# Designing a minibinder against an AbiEii/AbiGii family toxin

The target is a nucleotidyl transferase of the AbiEii/AbiGii toxin family, from Herbiconiux.

Target sequence: MSLTRDDLAAGLADLVAALAQSPEPVLLRLVGGAAISLVYDADRRSTVDIDGQLLPRAAVLDVATAVGARRGWGKDWINDAAAHFLPAGYGGREQEWVTVHDDGHVVIEVGSATMLLAMKLLAAQRRGMREFRDIAVLAAAAGVHSVDEAEEIFGEFYPGDAFTARTAAIVQDALDSGYQGRTTSFPVLG

Starting binder sequence: MRYFEGMTKKEQKQEEILDKLFFMLLELDKDMRKSGGYSEEELEEFIDDAAFLMEVAEKRLKAL

Predicted starting complex, target first:
Amino acid sequence: MSLTRDDLAAGLADLVAALAQSPEPVLLRLVGGAAISLVYDADRRSTVDIDGQLLPRAAVLDVATAVGARRGWGKDWINDAAAHFLPAGYGGREQEWVTVHDDGHVVIEVGSATMLLAMKLLAAQRRGMREFRDIAVLAAAAGVHSVDEAEEIFGEFYPGDAFTARTAAIVQDALDSGYQGRTTSFPVLG
Amino acid sequence: MRYFEGMTKKEQKQEEILDKLFFMLLELDKDMRKSGGYSEEELEEFIDDAAFLMEVAEKRLKAL
């Protein structure tokens, strides 16, 4: 199943409404393709899921399963697989989040363009040409104009990880392409 | 990893082959973009295809 930008917005709106009944405040931290689609690249092709950090995890996932079921979506339409790859902050640059929704009970944050770029650079090191478009979009949004700047940002978020020649080549090609995303405001939910 | 630490000679050769393929595909992407003869959709499709070819090549080489 793949989710269009409209699907993502509708699903999040339903989720926020359902989470209003949760006894605990909720924080949803979005990264990956969904975050990019919602803010940095409105014309991005659909994504398979919403990925991020979900707090409290169990409460959010229980509600999300019910919301997705009503829409005929798989149980993993929203999940926290990407939380494993978030920058640790230890000895390096701290995670950066931008608040895009706050109704007093549910808060949604999206990774900054700079942090999302670093995460995509980490993913690209595993022969991931698939990251090309997202790297181009995020580099433009972050104001990154050279491979050296991308390498510096990567090293700030992921000290101790190598910035490979393959990743450098992808970045150079992305910058040379001049490709940019159509940046938009995060959808109004509710 | 670029200096093959902890890798056998066979694994080193496999990585060299995969590097050559990777850079050739990326040069082709660059050539296609410079030509002006391909839509954005076609260029995105090429990237998807190139990534898939890398996955297949790696899988086949490492199975040997």

All structures and outcomes here are computed rather than measured, with each effect judged by how a structure prediction model scores the interface.

1. Mutating the binder's Leu26 to Tyr, in helix 1, is predicted to diminish binding greatly. The leucine nestles among the target's Met129, Ala169, Ile170 and Asp173, whereas the tyrosine variant cannot be placed reliably on the target. A plausible inference is that a rigid ring with a polar tip fits this largely hydrophobic patch poorly. The starting design remains the incumbent, meaning the best design so far.

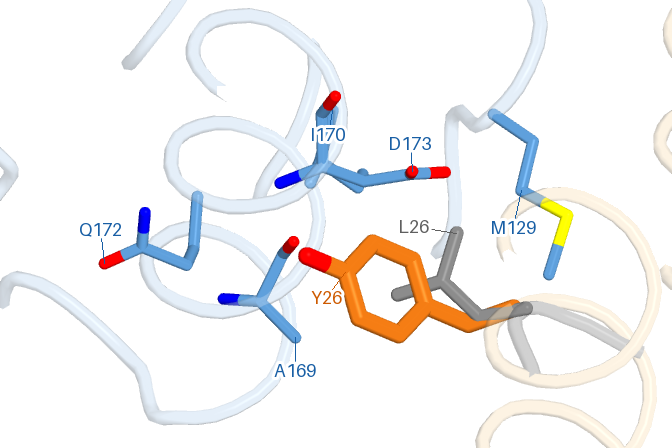
Leu26 to Tyr is laid onto the earlier design's pose, with the old side chain in gray, the new one in orange, and target residues Met129, Ala169, Ile170, Gln172 and Asp173 in blue. Each close-up shows one of several predicted models, with close polar atoms joined by dashes; the description keeps to bonds found in a majority of the models.

2. Phe22 to Trp, one turn earlier in the binder's helix 1, is expected to hurt. The phenyl ring rests against the target's Met129, Arg166 and Ile170. The larger indole may crowd that site, although the variant's pose is too uncertain to show this. Phe22 stays.

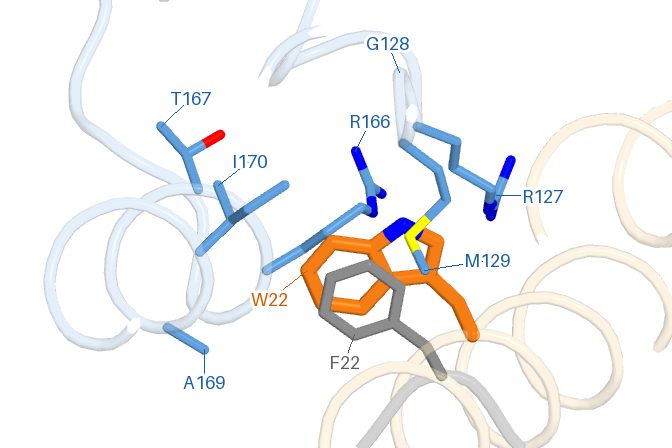
Phe22 to Trp is shown among target residues including Met129, Arg166 and Ile170.

3. Glu45 to Asp, in the binder's helix 2, is superior by the score. The glutamate has no stable partner, but the aspartate forms a salt bridge with the target's Arg45, a loop residue. Being one methylene shorter, it may hold the same charge in a more useful place. Elsewhere, the binder's Glu15 and Glu58 give up their salt bridges to the target's Arg127, so a design can improve while shedding contacts. This variant becomes the incumbent.

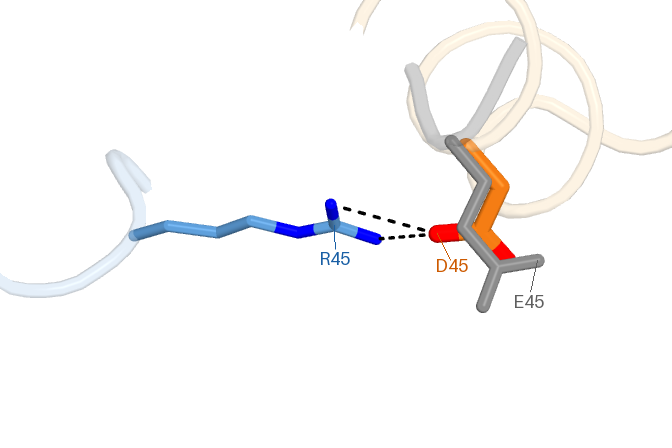
Glu45 to Asp is shown with the target's Arg45.

4. Asp29 to Phe in helix 1 and Ala51 to Ser in helix 2 are together predicted to boost binding. The binder's Asp29 sits near the target's Asp173, a like charge; phenylalanine removes that pairing and lies against the target's Met129 and Phe132. Serine keeps alanine's contact with the target's Arg130 and adds a hydrogen bond to its backbone. New salt bridges also join binder Arg33 to target Asp173 and binder Asp48 to target Arg130. Both mutations make chemical sense, but neither can be credited alone. Both are carried forward.

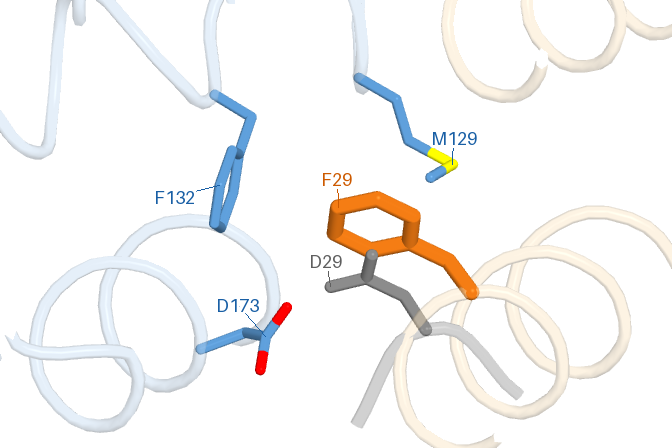
Asp29 to Phe is shown with the target's Met129, Phe132 and Asp173.

5. The variant combining Asp19 to Leu in helix 1 with Glu58 to Asp in helix 2 is far inferior by the score. In the incumbent, Asp19 forms a salt bridge with the target's Arg166, while Glu58 has no lasting contact. The variant yields no trustworthy pose. Replacing an arginine's acidic partner with a hydrocarbon is the more obvious suspect, but the two effects cannot be separated. Neither mutation is kept.

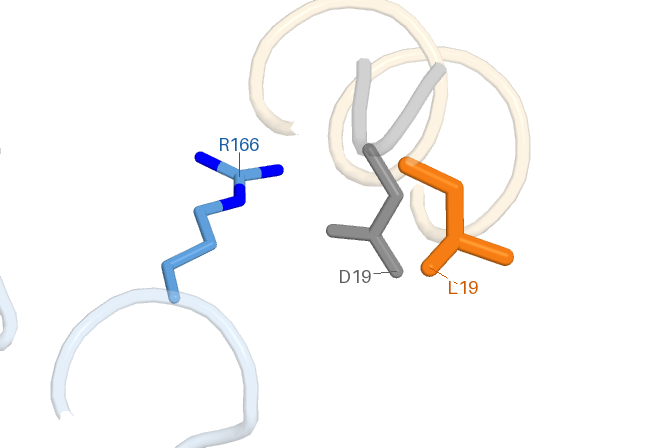
Asp19 to Leu is laid onto the earlier design's pose, beside the target's Arg166.

6. Tyr3 to Glu, in a loop near the binder's N-terminus, leaves predicted binding about the same. Neither side chain engages the target consistently, which probably explains why exchanging a ring for a charge matters so little. The incumbent stands.

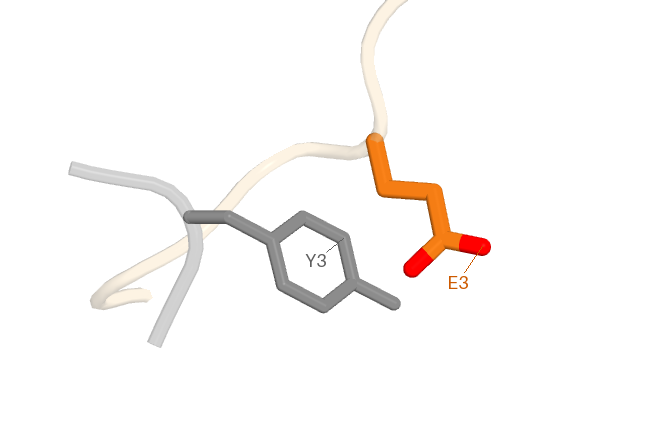
Tyr3 to Glu is shown with the old binder laid onto the new pose and no target residue near enough to draw.

7. Changing the binder's Leu26 to Met is expected to hurt. In the incumbent, leucine touches the target's Met129 and Ala169. Methionine keeps Met129 but exchanges Ala169 for the target's Ile170 and Asp173, and a salt bridge between binder Glu40 and target Arg133 disappears. Taken with the tyrosine result, this suggests that the site prefers leucine's compact, branched shape, and that hydrophobicity alone is not enough. Leu26 is retained.

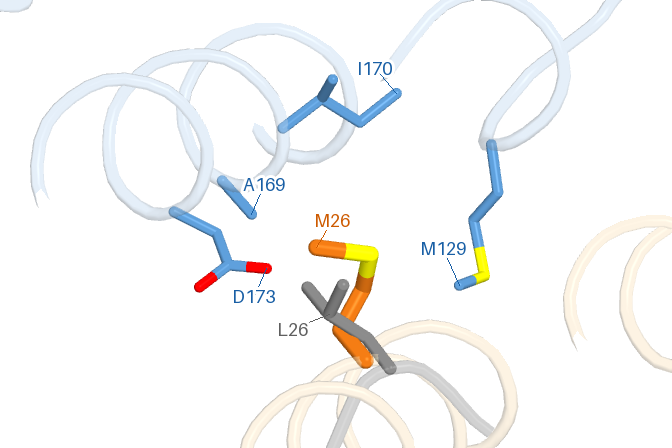
Leu26 to Met is shown with the target's Met129, Ala169, Ile170 and Asp173.

8. Leu18 to Glu, in the binder's helix 1, is predicted to boost binding. Both side chains only graze the target's Arg166, but that arginine switches its salt bridge from the binder's Glu15 to its Glu58. The binder's Ser51 also loses its hydrogen bond to the target backbone. The direct contact explains little, though added negative charge near an arginine is plausibly favorable. The incumbent now carries Glu18.

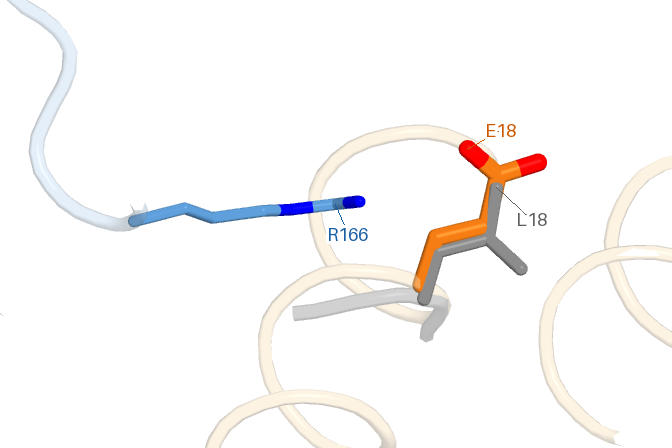
Leu18 to Glu is shown beside the target's Arg166.

9. With Phe22 to Tyr, the binder is inferior by the score. The ring still meets the target's Met129 and Arg166, gains a hydrogen bond to the Arg166 backbone, and touches target Gly128 in place of Ile170. Among other shifts, binder Phe29 loses target Met129 and binder Ile47 loses target Phe132. Accommodating the hydroxyl may cost more in hydrophobic packing than the hydrogen bond returns. As with tryptophan, enlarging this side chain does not pay, and Phe22 stays.

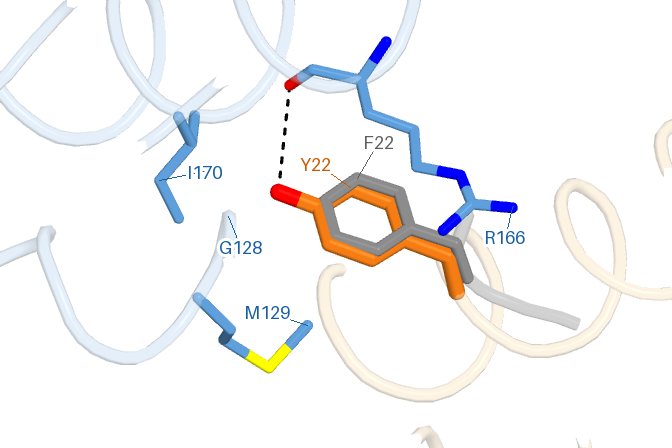
Phe22 to Tyr is shown with the target's Gly128, Met129, Arg166 and Ile170.

10. Glu18 to Arg, a charge reversal on the binder, is predicted to diminish binding. Where glutamate lightly brushes the target's Arg166, arginine puts a positive charge beside it, and the Arg166 salt bridge moves from binder Glu58 back to Glu15. The order at position 18 is thus acidic over neutral over basic, which supports an electrostatic explanation. Glu18 is retained.

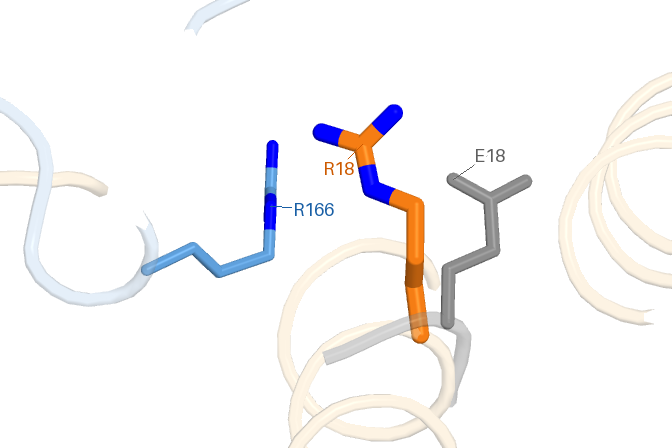
Glu18 to Arg is shown beside the target's Arg166.

11. Lys30 to Arg in helix 1, together with Ile47 to Trp in helix 2, is expected to hurt severely. Arginine turns the lysine's contact with the target's Asp173 into a salt bridge. Tryptophan keeps isoleucine's contacts with the target's Met129 and Phe132, reaches its Ile170, and hydrogen-bonds to the Met129 backbone. However, the binder's Leu26 and Phe29 both lose Met129, and binder Asp48 loses its salt bridge to target Arg130. The bulky indole may gain its contacts at its neighbors' expense, although this variant does not isolate it. Both mutations are dropped.

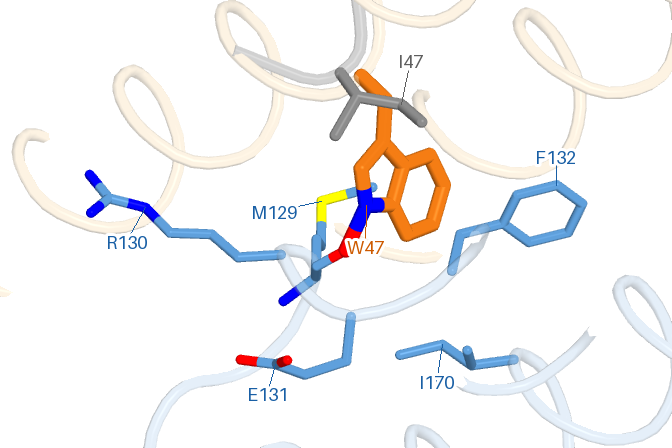
Ile47 to Trp is shown with the target's Met129, Arg130, Glu131, Phe132 and Ile170.

12. Tyr3 to Met is essentially neutral by the score. Like the tyrosine it replaces, methionine in this binder loop finds no regular partner on the target, so a flexible hydrophobic chain appears to offer nothing here. The incumbent is unchanged.

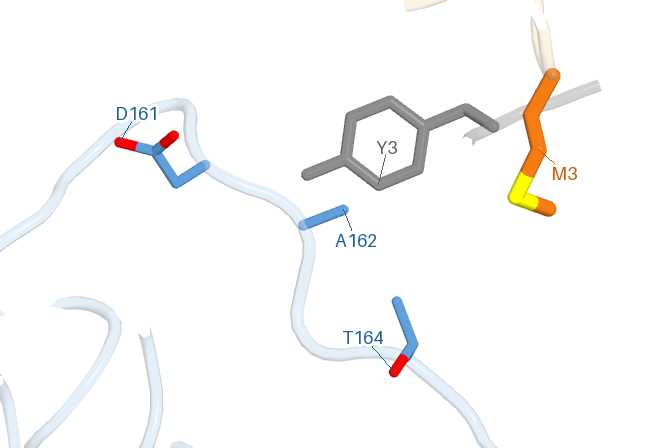
Tyr3 to Met is shown with the target's Asp161, Ala162 and Thr164.

13. Ala50 to Glu, in the binder's helix 2, is predicted to diminish binding. Alanine only just reaches the target's Met129, while glutamate presses against it. The binder also loses contacts from Glu41, Ser51 and Glu58 to the target's Arg45, Arg130 and Arg166, respectively. A carboxylate is costly to shield from water, and methionine offers no countercharge, so the closer contact is probably a poor trade. Ala50 stays.

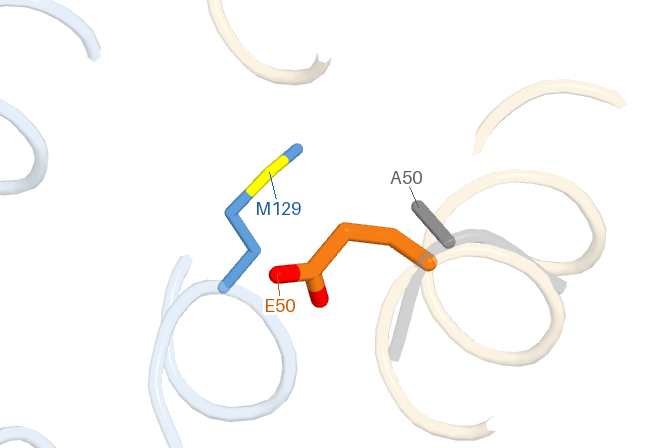
Ala50 to Glu is shown beside the target's Met129.

14. Mutating the binder's Ile47 to Ala is expected to help. Isoleucine touches the target's Met129 and Phe132, and alanine keeps only Met129. Other binder residues gain contacts: Phe46 meets target Met129, Arg33 meets target Phe132, and Ser51 hydrogen-bonds to the backbone of target Arg127. Against this, binder Phe23 loses target Ala165 and binder Asp48 loses target Arg130. A small side chain may let helix 2 settle more comfortably, an inference that also fits the poor result of the variant containing Trp47. Ala47 joins the incumbent.

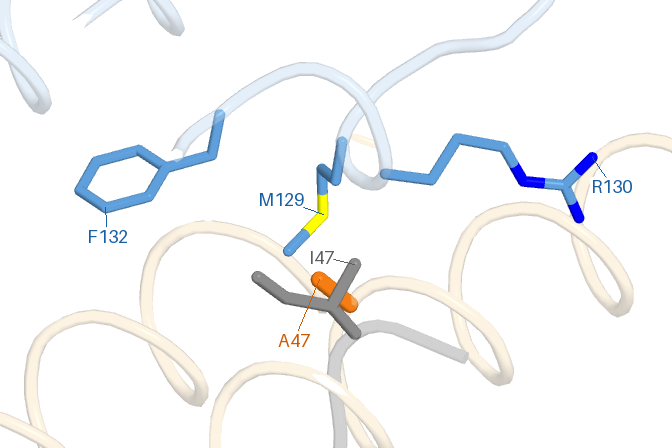
Ile47 to Ala is shown with the target's Met129, Arg130 and Phe132.

15. Tyr3 to Glu, now made in the incumbent carrying Glu18 and Ala47, is expected to make little difference. Again, neither residue holds a persistent contact with the target, so the intervening mutations seem to have given this loop position no new role. Tyr3 remains.

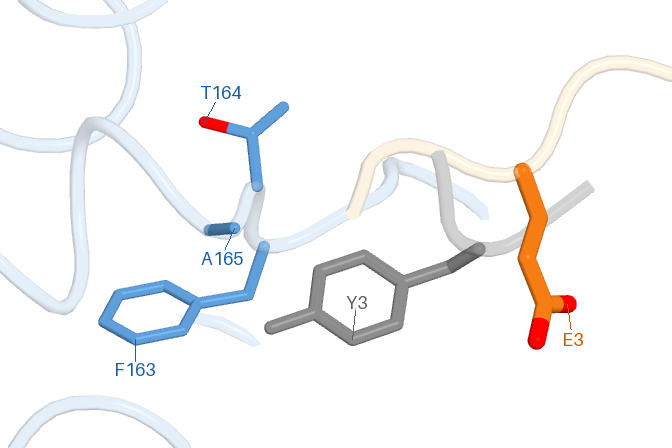
Tyr3 to Glu is shown with the target's Phe163, Thr164 and Ala165.

16. Glu42 to Asp, in the binder's helix 2, comes out about level with the incumbent by the score. Neither acid has a stable target contact. The same shortening creates a salt bridge at position 45, so its value seems to depend on having a partner within reach. The mutation is not kept.

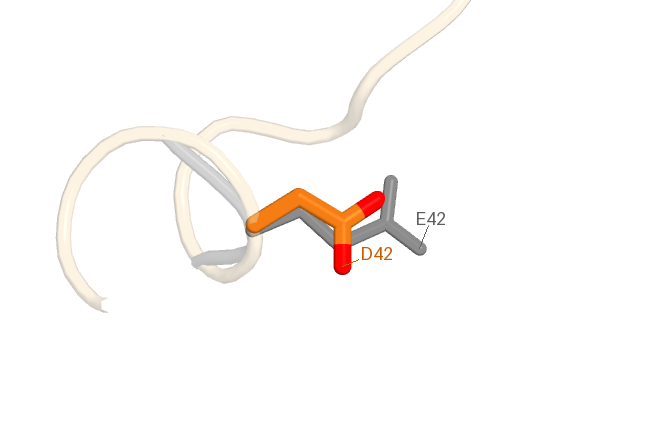
Glu42 to Asp is shown with no target residue near enough to draw.

17. Phe29 to Asp and Ser51 to Ala, which restore the binder's starting residues at these positions, are predicted to diminish binding sharply. Aspartate still touches the target's Met129 but loses Phe132. Alanine still touches the target's Arg130 but lacks serine's hydrogen bonds to the backbone of Arg127, Met129 and Arg130. Salt bridges reshuffle too, with gains at the binder's Lys30 and Asp48 and losses at its Glu44 and Asp45. This supports the value of Phe29 and Ser51 as a pair, still without dividing the credit, and both stay.

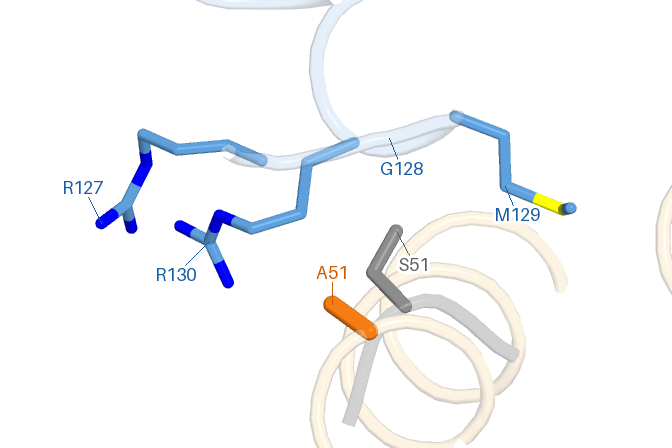
Ser51 to Ala is shown with the target's Arg127, Gly128, Met129 and Arg130.

The best design overall is variant 14, which carries Leu18 to Glu, Asp29 to Phe, Glu45 to Asp, Ile47 to Ala and Ala51 to Ser. It is far superior to the start by the score, and its interface is predicted with confidence.

Final binder sequence: MRYFEGMTKKEQKQEEIEDKLFFMLLELFKDMRKSGGYSEEELEDFADDASFLMEVAEKRLKAL

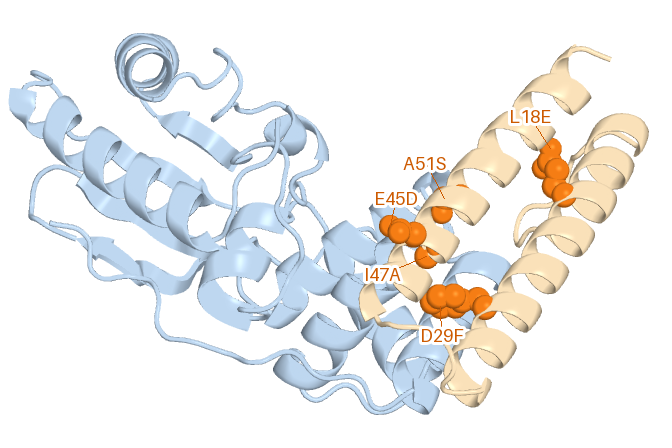
The whole final complex is shown with the target in pale blue, the binder in pale orange, and the side chains that differ from the start as orange spheres.

Against this target, the predictions favor a closely fitted hydrophobic center around its Met129, extending to Phe132, Ala169 and Ile170. The binder's helix 1 supplies Phe22, Leu26 and Phe29, with phenylalanine preferred to larger aromatics at 22 and leucine to methionine or tyrosine at 26. Helix 2 does best with small residues facing this center: alanine at 47 and 50, and serine at 51, where it can hydrogen-bond to the target backbone. The evidence for Ser51 and Phe29 is joint.

Around the center, the predictions favor acids facing the target's arginines. In the final model, binder Glu18, Asp19 and Glu58 pair with target Arg166; binder Glu44, Asp45 and Asp48 with target Arg45; binder Glu40 and Glu44 with target Arg133; and binder Glu55 with target Arg130. The binder's Arg33 complements the target's Asp173. Of these charged binder positions, only 18 and 45 are tested individually. Positions 3 and 42 appear indifferent to the changes tried.

The predictions argue against a positive charge at binder position 18 and glutamate at 50. Less certainly, because the mutations come in pairs, they also argue against an acid at 29, a bulky ring at 47 and removing the acid at 19.